# Mutating a minibinder against a Streptomyces Knr4/Smi1-like protein

A tryptophan ends the chain of the target, a Knr4/Smi1-like domain-containing protein from Streptomyces, and its broad indole ring marked one edge of the binding site. The binder was an 83-residue miniprotein. All structures here were predicted, and every effect on binding was judged by computation rather than measured.

Target sequence: MWIDLVSSLSADVKFGGPGCEEEMRAAEAVLGHPLPAALKDFWRLADGAHDEDGFAVVCSVGEVMGRNLEFRSSAAFRDLYMPFDPLLLFGESAGGDLFACVVKPQRPDVFVWDHENDSRRWAANDLEDYLRRRLGDDPEWYARW

Starting binder: MRVRAVEKENPFLLKIYYDGKEYRDILPKENLEGDEGRRLYLPDVAVADILSVERLEDSVILELETENGEEELEIEFIEEGED

Predicted complex (target, then binder):
Amino acid sequence: MWIDLVSSLSADVKFGGPGCEEEMRAAEAVLGHPLPAALKDFWRLADGAHDEDGFAVVCSVGEVMGRNLEFRSSAAFRDLYMPFDPLLLFGESAGGDLFACVVKPQRPDVFVWDHENDSRRWAANDLEDYLRRRLGDDPEWYARW
Amino acid sequence: MRVRAVEKENPFLLKIYYDGKEYRDILPKENLEGDEGRRLYLPDVAVADILSVERLEDSVILELETENGEEELEIEFIEEGED
């Protein structure tokens, strides 16, 4: 169960209230594809989870919809970055990088978007693995090299 | 498919040329070894699984599984400033 997992990893995470299926369906309609099943299961229990410093461990449904629309449609980003359409940005690092699921095609793994250079690197096998790393002893595991 | 990289100790600095533009990416060497991190993000196919790695003197050949089927990627190692 997602809430028990996150709480076992960190006592300081703040959860949103249980998510609404109607809001998730609206986000799917706006974004033009299904939301990842693991994230929907999470949102049914908590509409987002933020760490002590206010960074999203998992963004709320509204935050996901707004951010991904902006990243996919921004004219300013079109000249700077690869298209964001294959990714669903759902999480934040303290360093300004963003975590994403792959939605074209739908996959369970998590990638990190490096805001400084547009790198898109594999970060975790699935949402559970991501949570264990993001809230673990080395929350910058995606940058060790 | 072909990309060029400046070989550093770790990671590789990739220069990807697509649609007349240069994109940059970072490929940690451990992503080519072991079971974790055997995925790449590429401009035209998005995510690809790394099926196998063949190392040559001045390049690495990757067999990839993409949504469009199996493809081959050659990573040519170049000196910094060689374009």

Binder residues discussed below have numbers under 70, and target residues have numbers above 70. At the start, binder strands 2 and 3 met the terminal W145, with strand 3 also touching target S119. Strands 4 and 5 covered a largely hydrophobic patch that included target M82, L87, V102 and F111. Each mutant was made from, and compared with, the best design so far, called the working design.

1. P11R with N31F made the modelled interaction much stronger. On strand 2, proline had rested against target W145, whereas arginine hydrogen-bonded to the backbone of R144 and W145. In a loop, N31 had made no lasting contact, but phenylalanine lay against target W122 and W145, a natural setting for an aromatic ring. Binder K21 also gained a salt bridge to D79. Either mutation could have driven the gain, and both entered the working design.

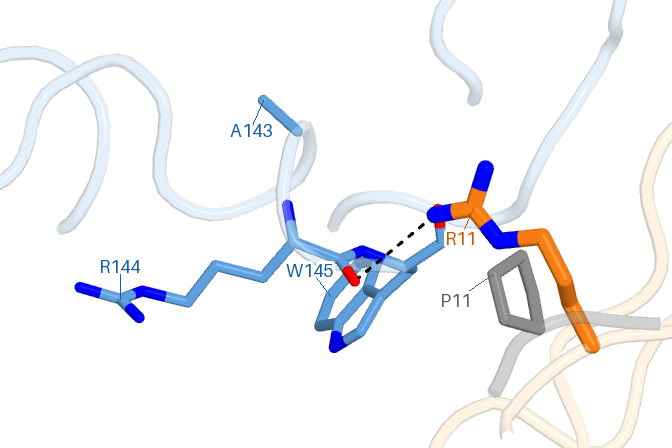
P11R beside target A143, R144 and W145, with the old side chain gray, the new one orange and target residues blue. These views use one predicted model apiece and draw its polar contacts as dashes; a bond that most other predictions lack is treated as absent in the text.

2. D25K with G37V was predicted to impair binding severely. On strand 3, D25 had hydrogen-bonded to target S119 and the R120 backbone, while loop residue G37 had grazed W122. The mutant could not be placed reliably on the target. Lysine may have been repelled by the nearby arginines, or valine may have strained the loop.

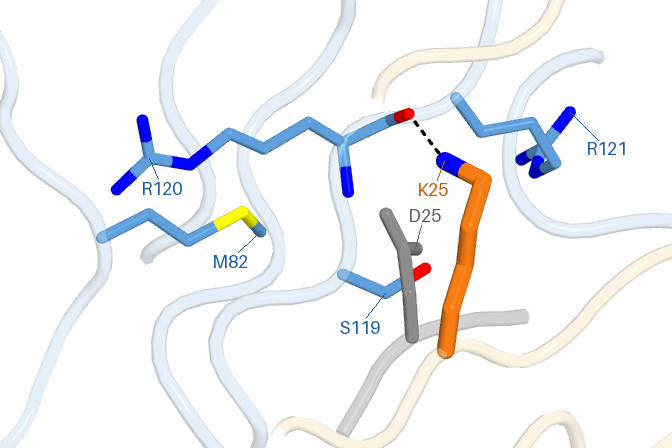
D25K near target S119, R120 and R121.

3. P28G with E67Q greatly weakened the modelled interaction. The proline ring on strand 3 had fitted against target R121 and W145, but glycine only brushed W145. Loop residue 67 kept its contact with P105. Losing proline's surface and rigidity was the likelier cause, though it was not tested alone.

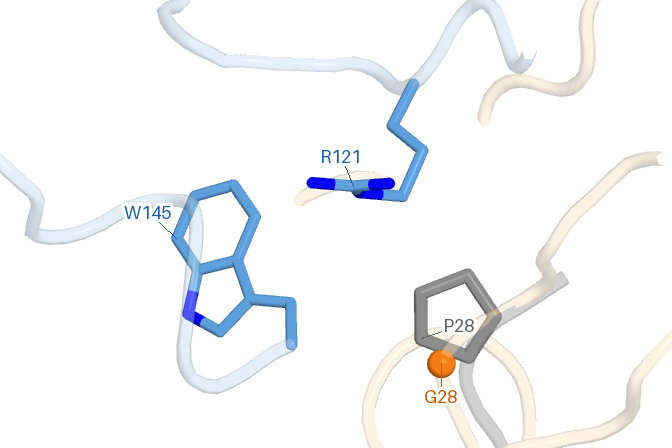
P28G near target R121 and W145.

4. I26T with P28E, both on strand 3, was predicted to destabilize the complex. Isoleucine had lain against target S119 and R121, which the smaller threonine scarcely reached. Glutamate kept proline's contact with W145 but lost R121, despite their opposite charges. This stretch seemed to favor nonpolar packing.

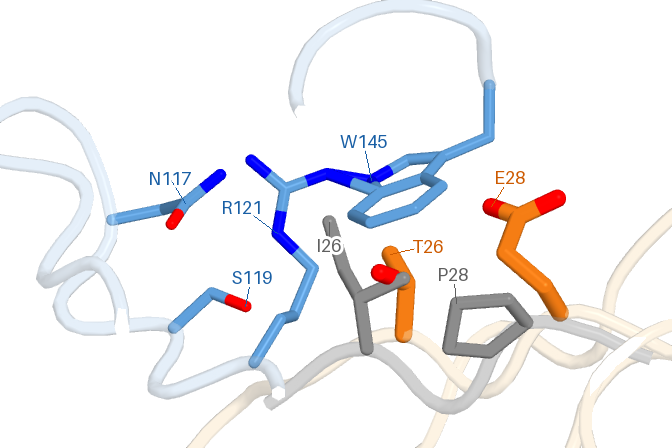
I26T and P28E with target S119, R121 and W145.

5. K21M with I26L was predicted to be highly damaging. Both lay on strand 3. Methionine touched target D79 but could not reproduce lysine's salt bridge to it or its hydrogen bond to the R78 backbone. Leucine left S119 and R121 for N117, and binder D25 lost its bond to R120, suggesting that a change in branching could unsettle the strand.

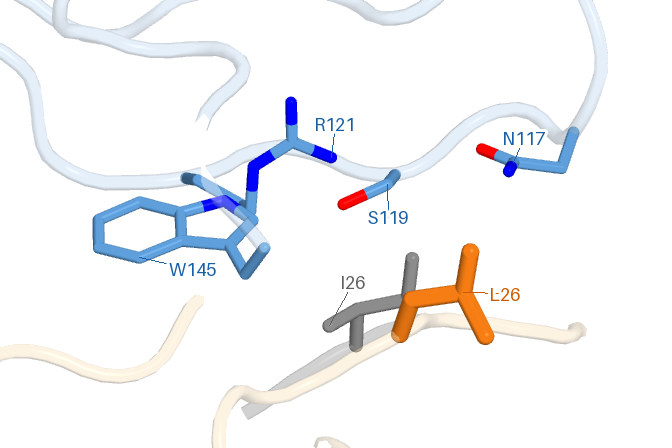
I26L among target N117, S119 and R121.

6. With K21D and R24Y, also on strand 3, the modelled interaction grew weaker. Aspartate lost lysine's contacts with target R78 and D79, as might be expected of an acid facing another acid. Position 24 remained marginal, with tyrosine just skimming N117, so the charge reversal offered the clearer explanation.

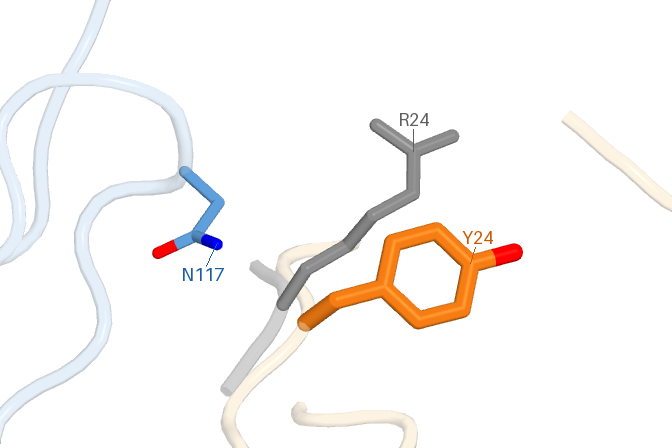
R24Y beside target N117.

7. E36R with Y41F was predicted to destabilize the complex greatly. Loop residue E36 had touched target W122 and formed a salt bridge with R133, and arginine kept neither contact. On strand 4, phenylalanine still sat against M82, L87 and R120. Lacking a hydroxyl, however, it lost tyrosine's hydrogen bonds to R120 and the P83 backbone.

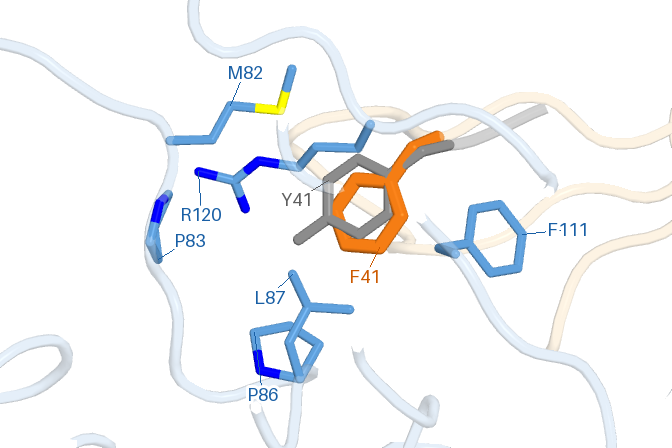
Y41F among target M82, P83, L87 and R120.

8. Y41F with E67D was also predicted to impair binding sharply. The shortened loop residue 67 still met target P105. Phenylalanine added contacts with P86 and F111 but again lacked the hydrogen bonds. Large losses with different partner mutations pointed to the tyrosine hydroxyl, whose role extra hydrophobic contact apparently could not replace.

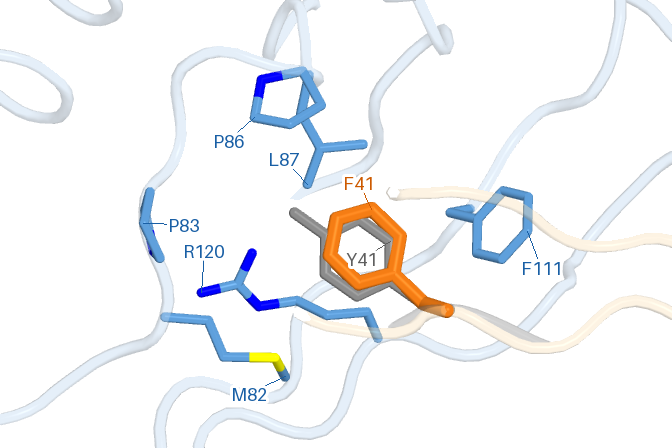
Y41F with target M82, P86, F111 and R120.

9. D25F with F31M weakened the modelled interaction. Phenylalanine at 25 leaned on target M82 and S119, but aspartate's hydrogen bonds were gone. Methionine at 31 still reached W122 and W145, though without an aromatic face. Either change could have contributed.

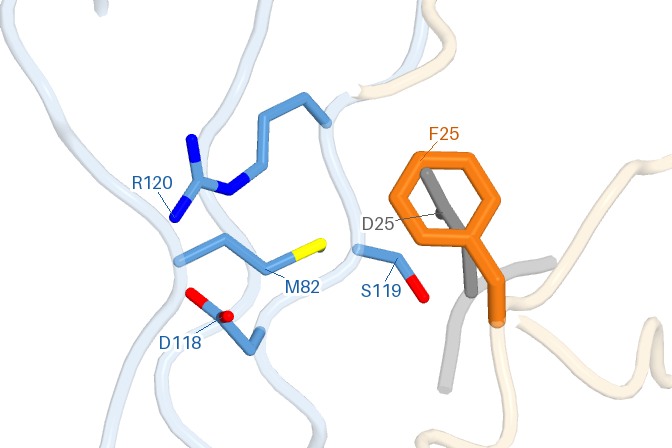
D25F near target M82, S119 and R120.

10. D25S with E30D was predicted to be damaging. Serine made only glancing contact with target S119 and R120, and shortening loop residue E30 removed its hydrogen bond to W145. Both replacements were polar, but they appeared too short to reach their partners.

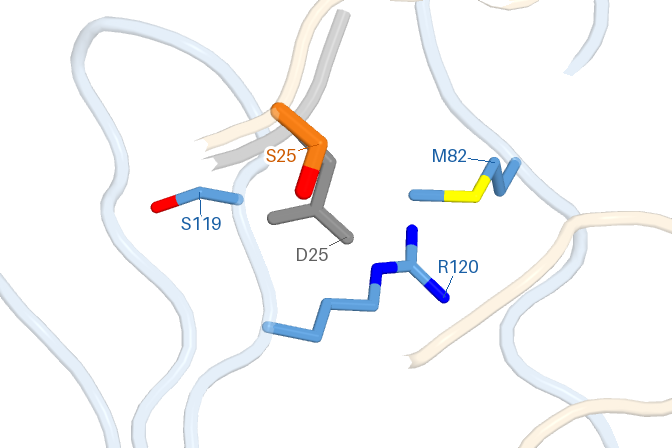
D25S near target S119 and R120.

11. E36I with V47M was predicted to impair binding. Isoleucine kept the contact with target W122 but gave up the R133 salt bridge. On strand 5, methionine retained valine's contacts with V102, R107 and F111 and extended to P105 and D109. Binder E67 meanwhile lost P105, so the longer side chain may have crowded its surroundings.

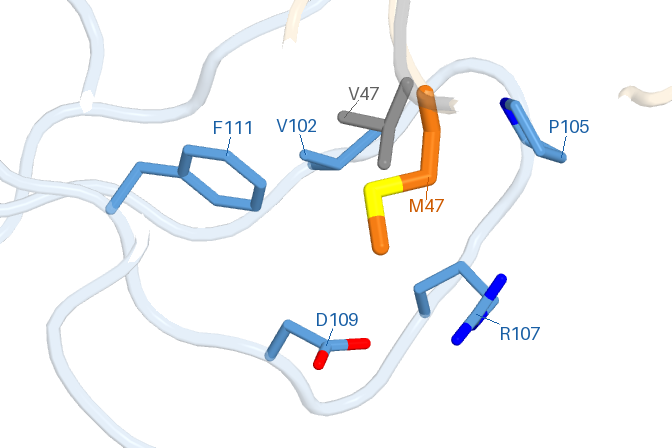
V47M among target V102, P105, R107, D109 and F111.

12. I26R with Y41R was predicted to be severely damaging. No dependable bound arrangement emerged. I26 had packed against target R121, and Y41 had sat between R120 and hydrophobic residues. Putting positive charge beside these arginines plausibly caused repulsion as well as spoiling the fit.

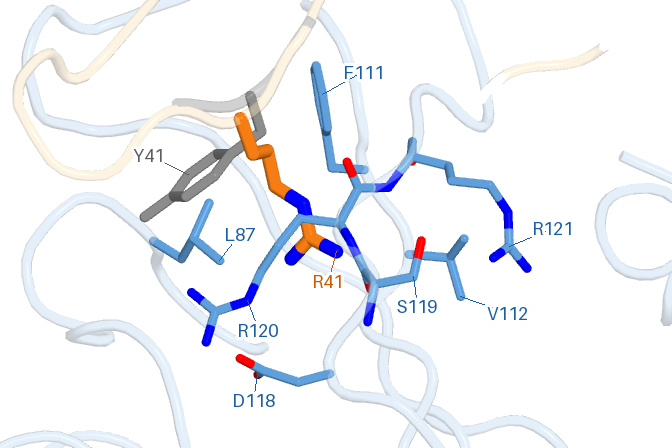
Y41R, laid onto the earlier design's pose, with target L87, F111 and R120.

13. The modelled interaction weakened with D25E and V47F. Glutamate preserved aspartate's hydrogen bonds, and phenylalanine kept valine's partners while adding target D109. These contacts did not explain the decline. Elsewhere, binder Y23 lost target Y81, hinting that the larger side chains had shifted the binder.

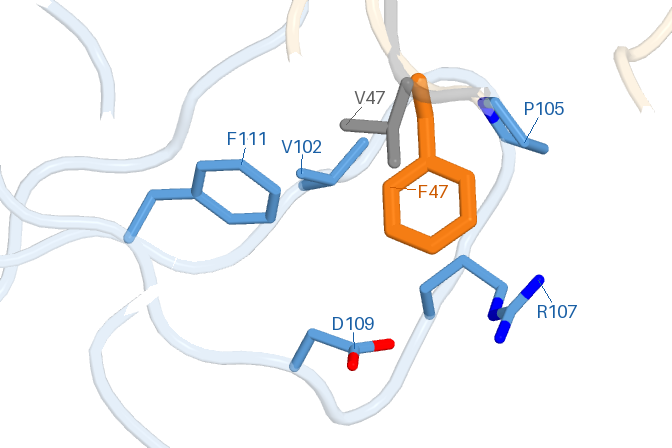
V47F among target V102, R107, D109 and F111.

14. F12Y with D25N was predicted to improve binding. Position 12, on strand 2, had no stable target contact before or after. Asparagine, similar in size to aspartate but neutral, still touched target S119 and bonded to the R120 backbone, although the S119 hydrogen bond disappeared. Binder R24 gained contact with N117, while K21 lost its salt bridge. The contacts gave no clear reason for the gain. Both mutations joined the working design.

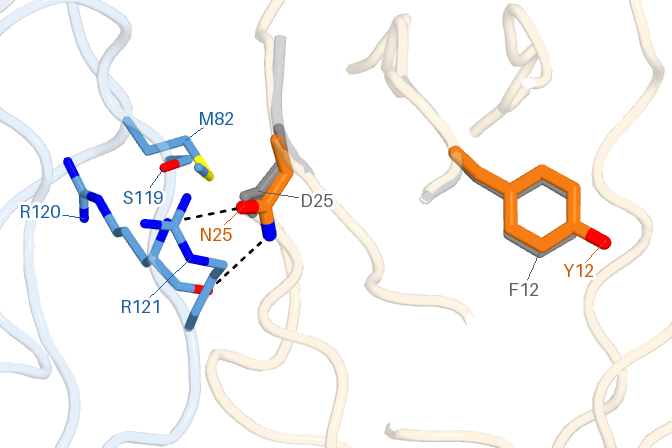
D25N and F12Y, shown with target M82, S119, R120 and R121.

15. N25D with F31N, each restoring a starting residue, was predicted to destabilize the complex. Aspartate regained its hydrogen bond to target S119, but asparagine at 31 lost both W122 and W145. Binder R11 also lost its bonds to the backbone of R144 and W145. This was consistent with F31 helping to hold the target's tail, though the paired reversion left that unproven.

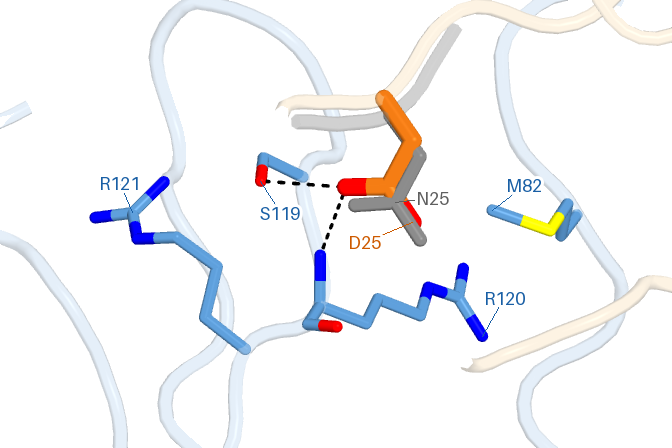
N25D near target S119, R120 and R121.

16. I26V with L42V made the modelled interaction weaker. Valine at 26 still touched target S119 and R121, while on strand 4, position 42 lost its faint contact with M82. So little changed that the cause was unclear, although each mutation removed some hydrophobic bulk.

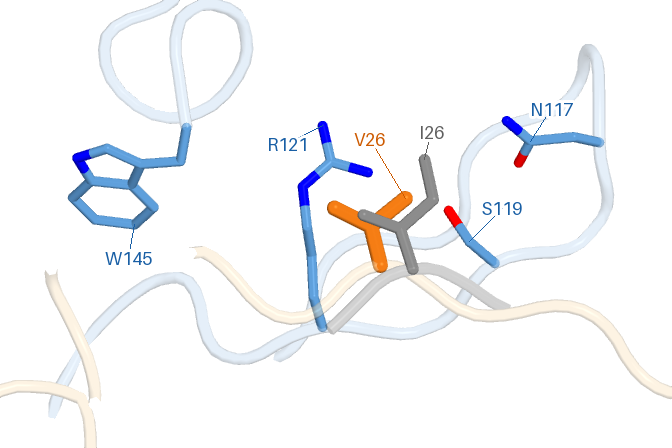
I26V near target S119 and R121.

17. K21R with E36V was predicted to be tolerated, with essentially no change in binding. Arginine kept the hydrogen bond to the target R78 backbone and added one to the D79 backbone. Valine retained W122 but lost the R133 salt bridge. Either that bridge mattered little or the mutations offset each other. Neither was carried forward.

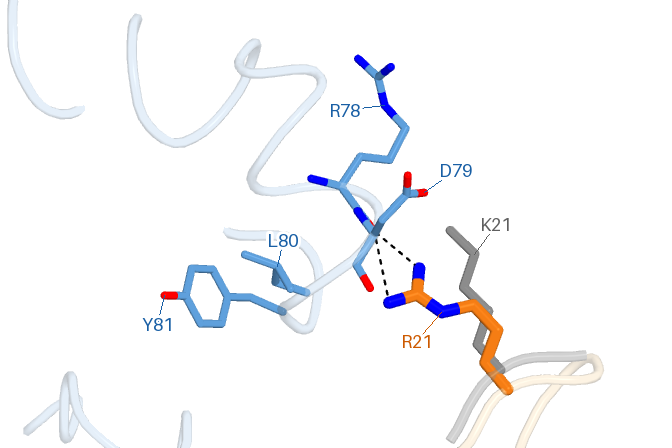
K21R beside target R78 and D79.

18. N25L with A46V was predicted to impair binding greatly. Leucine resembled asparagine in size but could not bond to the target R120 backbone, and it made only slight contact nearby. On strand 5, valine touched P86 as alanine had. Binder R11 lost its hydrogen bonds too. Polarity at 25 probably mattered, though crowding at 46 could not be excluded.

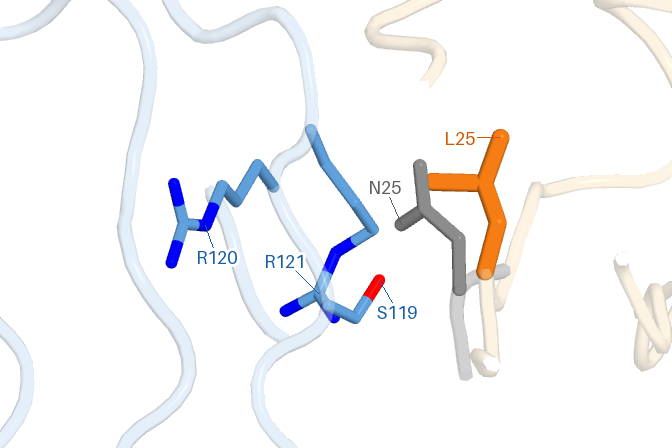
N25L near target S119, R120 and R121.

19. R11M with R39Q weakened the modelled interaction. Methionine rested on target W145 in place of arginine's backbone hydrogen bonds. On strand 4, glutamine kept F111 but lost W122 and the salt bridge to D109. Removing a like charge near target R107 apparently did not make up for these losses.

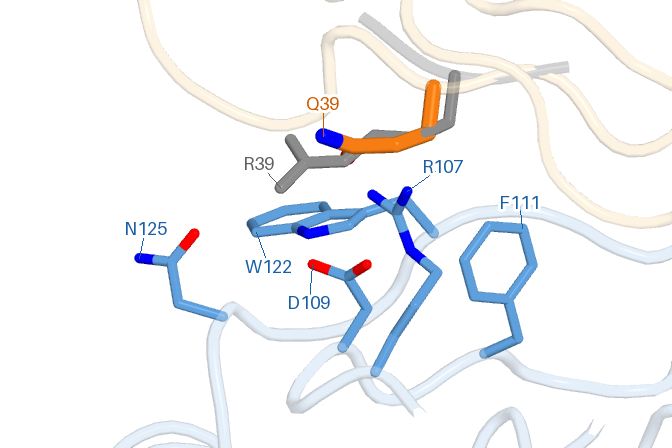
R39Q among target R107, D109, F111 and W122.

The best design was mutant 14, which carried P11R, F12Y, D25N and N31F. Its interface was modelled with confidence, and it was predicted to bind far better than the starting design.

Final binder: MRVRAVEKENRYLLKIYYDGKEYRNILPKEFLEGDEGRRLYLPDVAVADILSVERLEDSVILELETENGEEELEIEFIEEGED

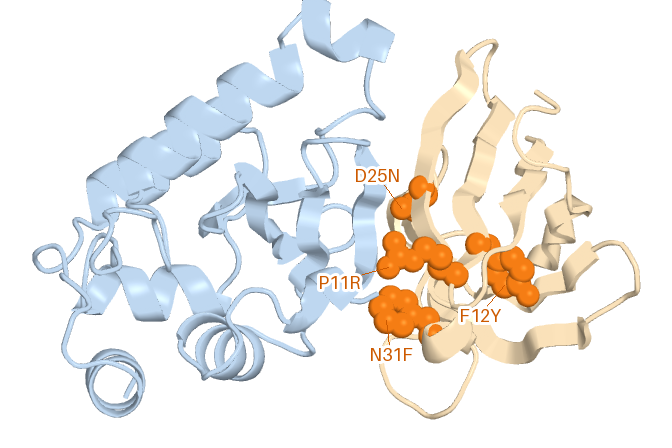
The final complex, with the target pale blue, the binder pale orange and side chains that differ from the start as orange spheres.

Because mutations came in pairs, the preferences at individual positions remained inferences. At the target's tail, the predictions favored arginine at binder position 11 to bond with the backbone of R144 and W145, and phenylalanine at 31 against W122 and W145. Along target S119 to R121, they favored a compact amide at 25, or failing that aspartate, with isoleucine at 26 and proline at 28. On the hydrophobic patch, they favored tyrosine at 41, with its hydroxyl bonded to R120, and small nonpolar residues at 46 and 47. Basic side chains suited position 21, near D79, and position 39, near D109, while the salt bridge from 36 appeared negotiable.

The predictions argued against positive charge at 25, 26, 36 or 41, all close to target arginines. They also disfavored removing the Y41 hydroxyl, making 25 hydrophobic, trimming 26 or 28, and enlarging 47, even when the larger side chain touched more of the target.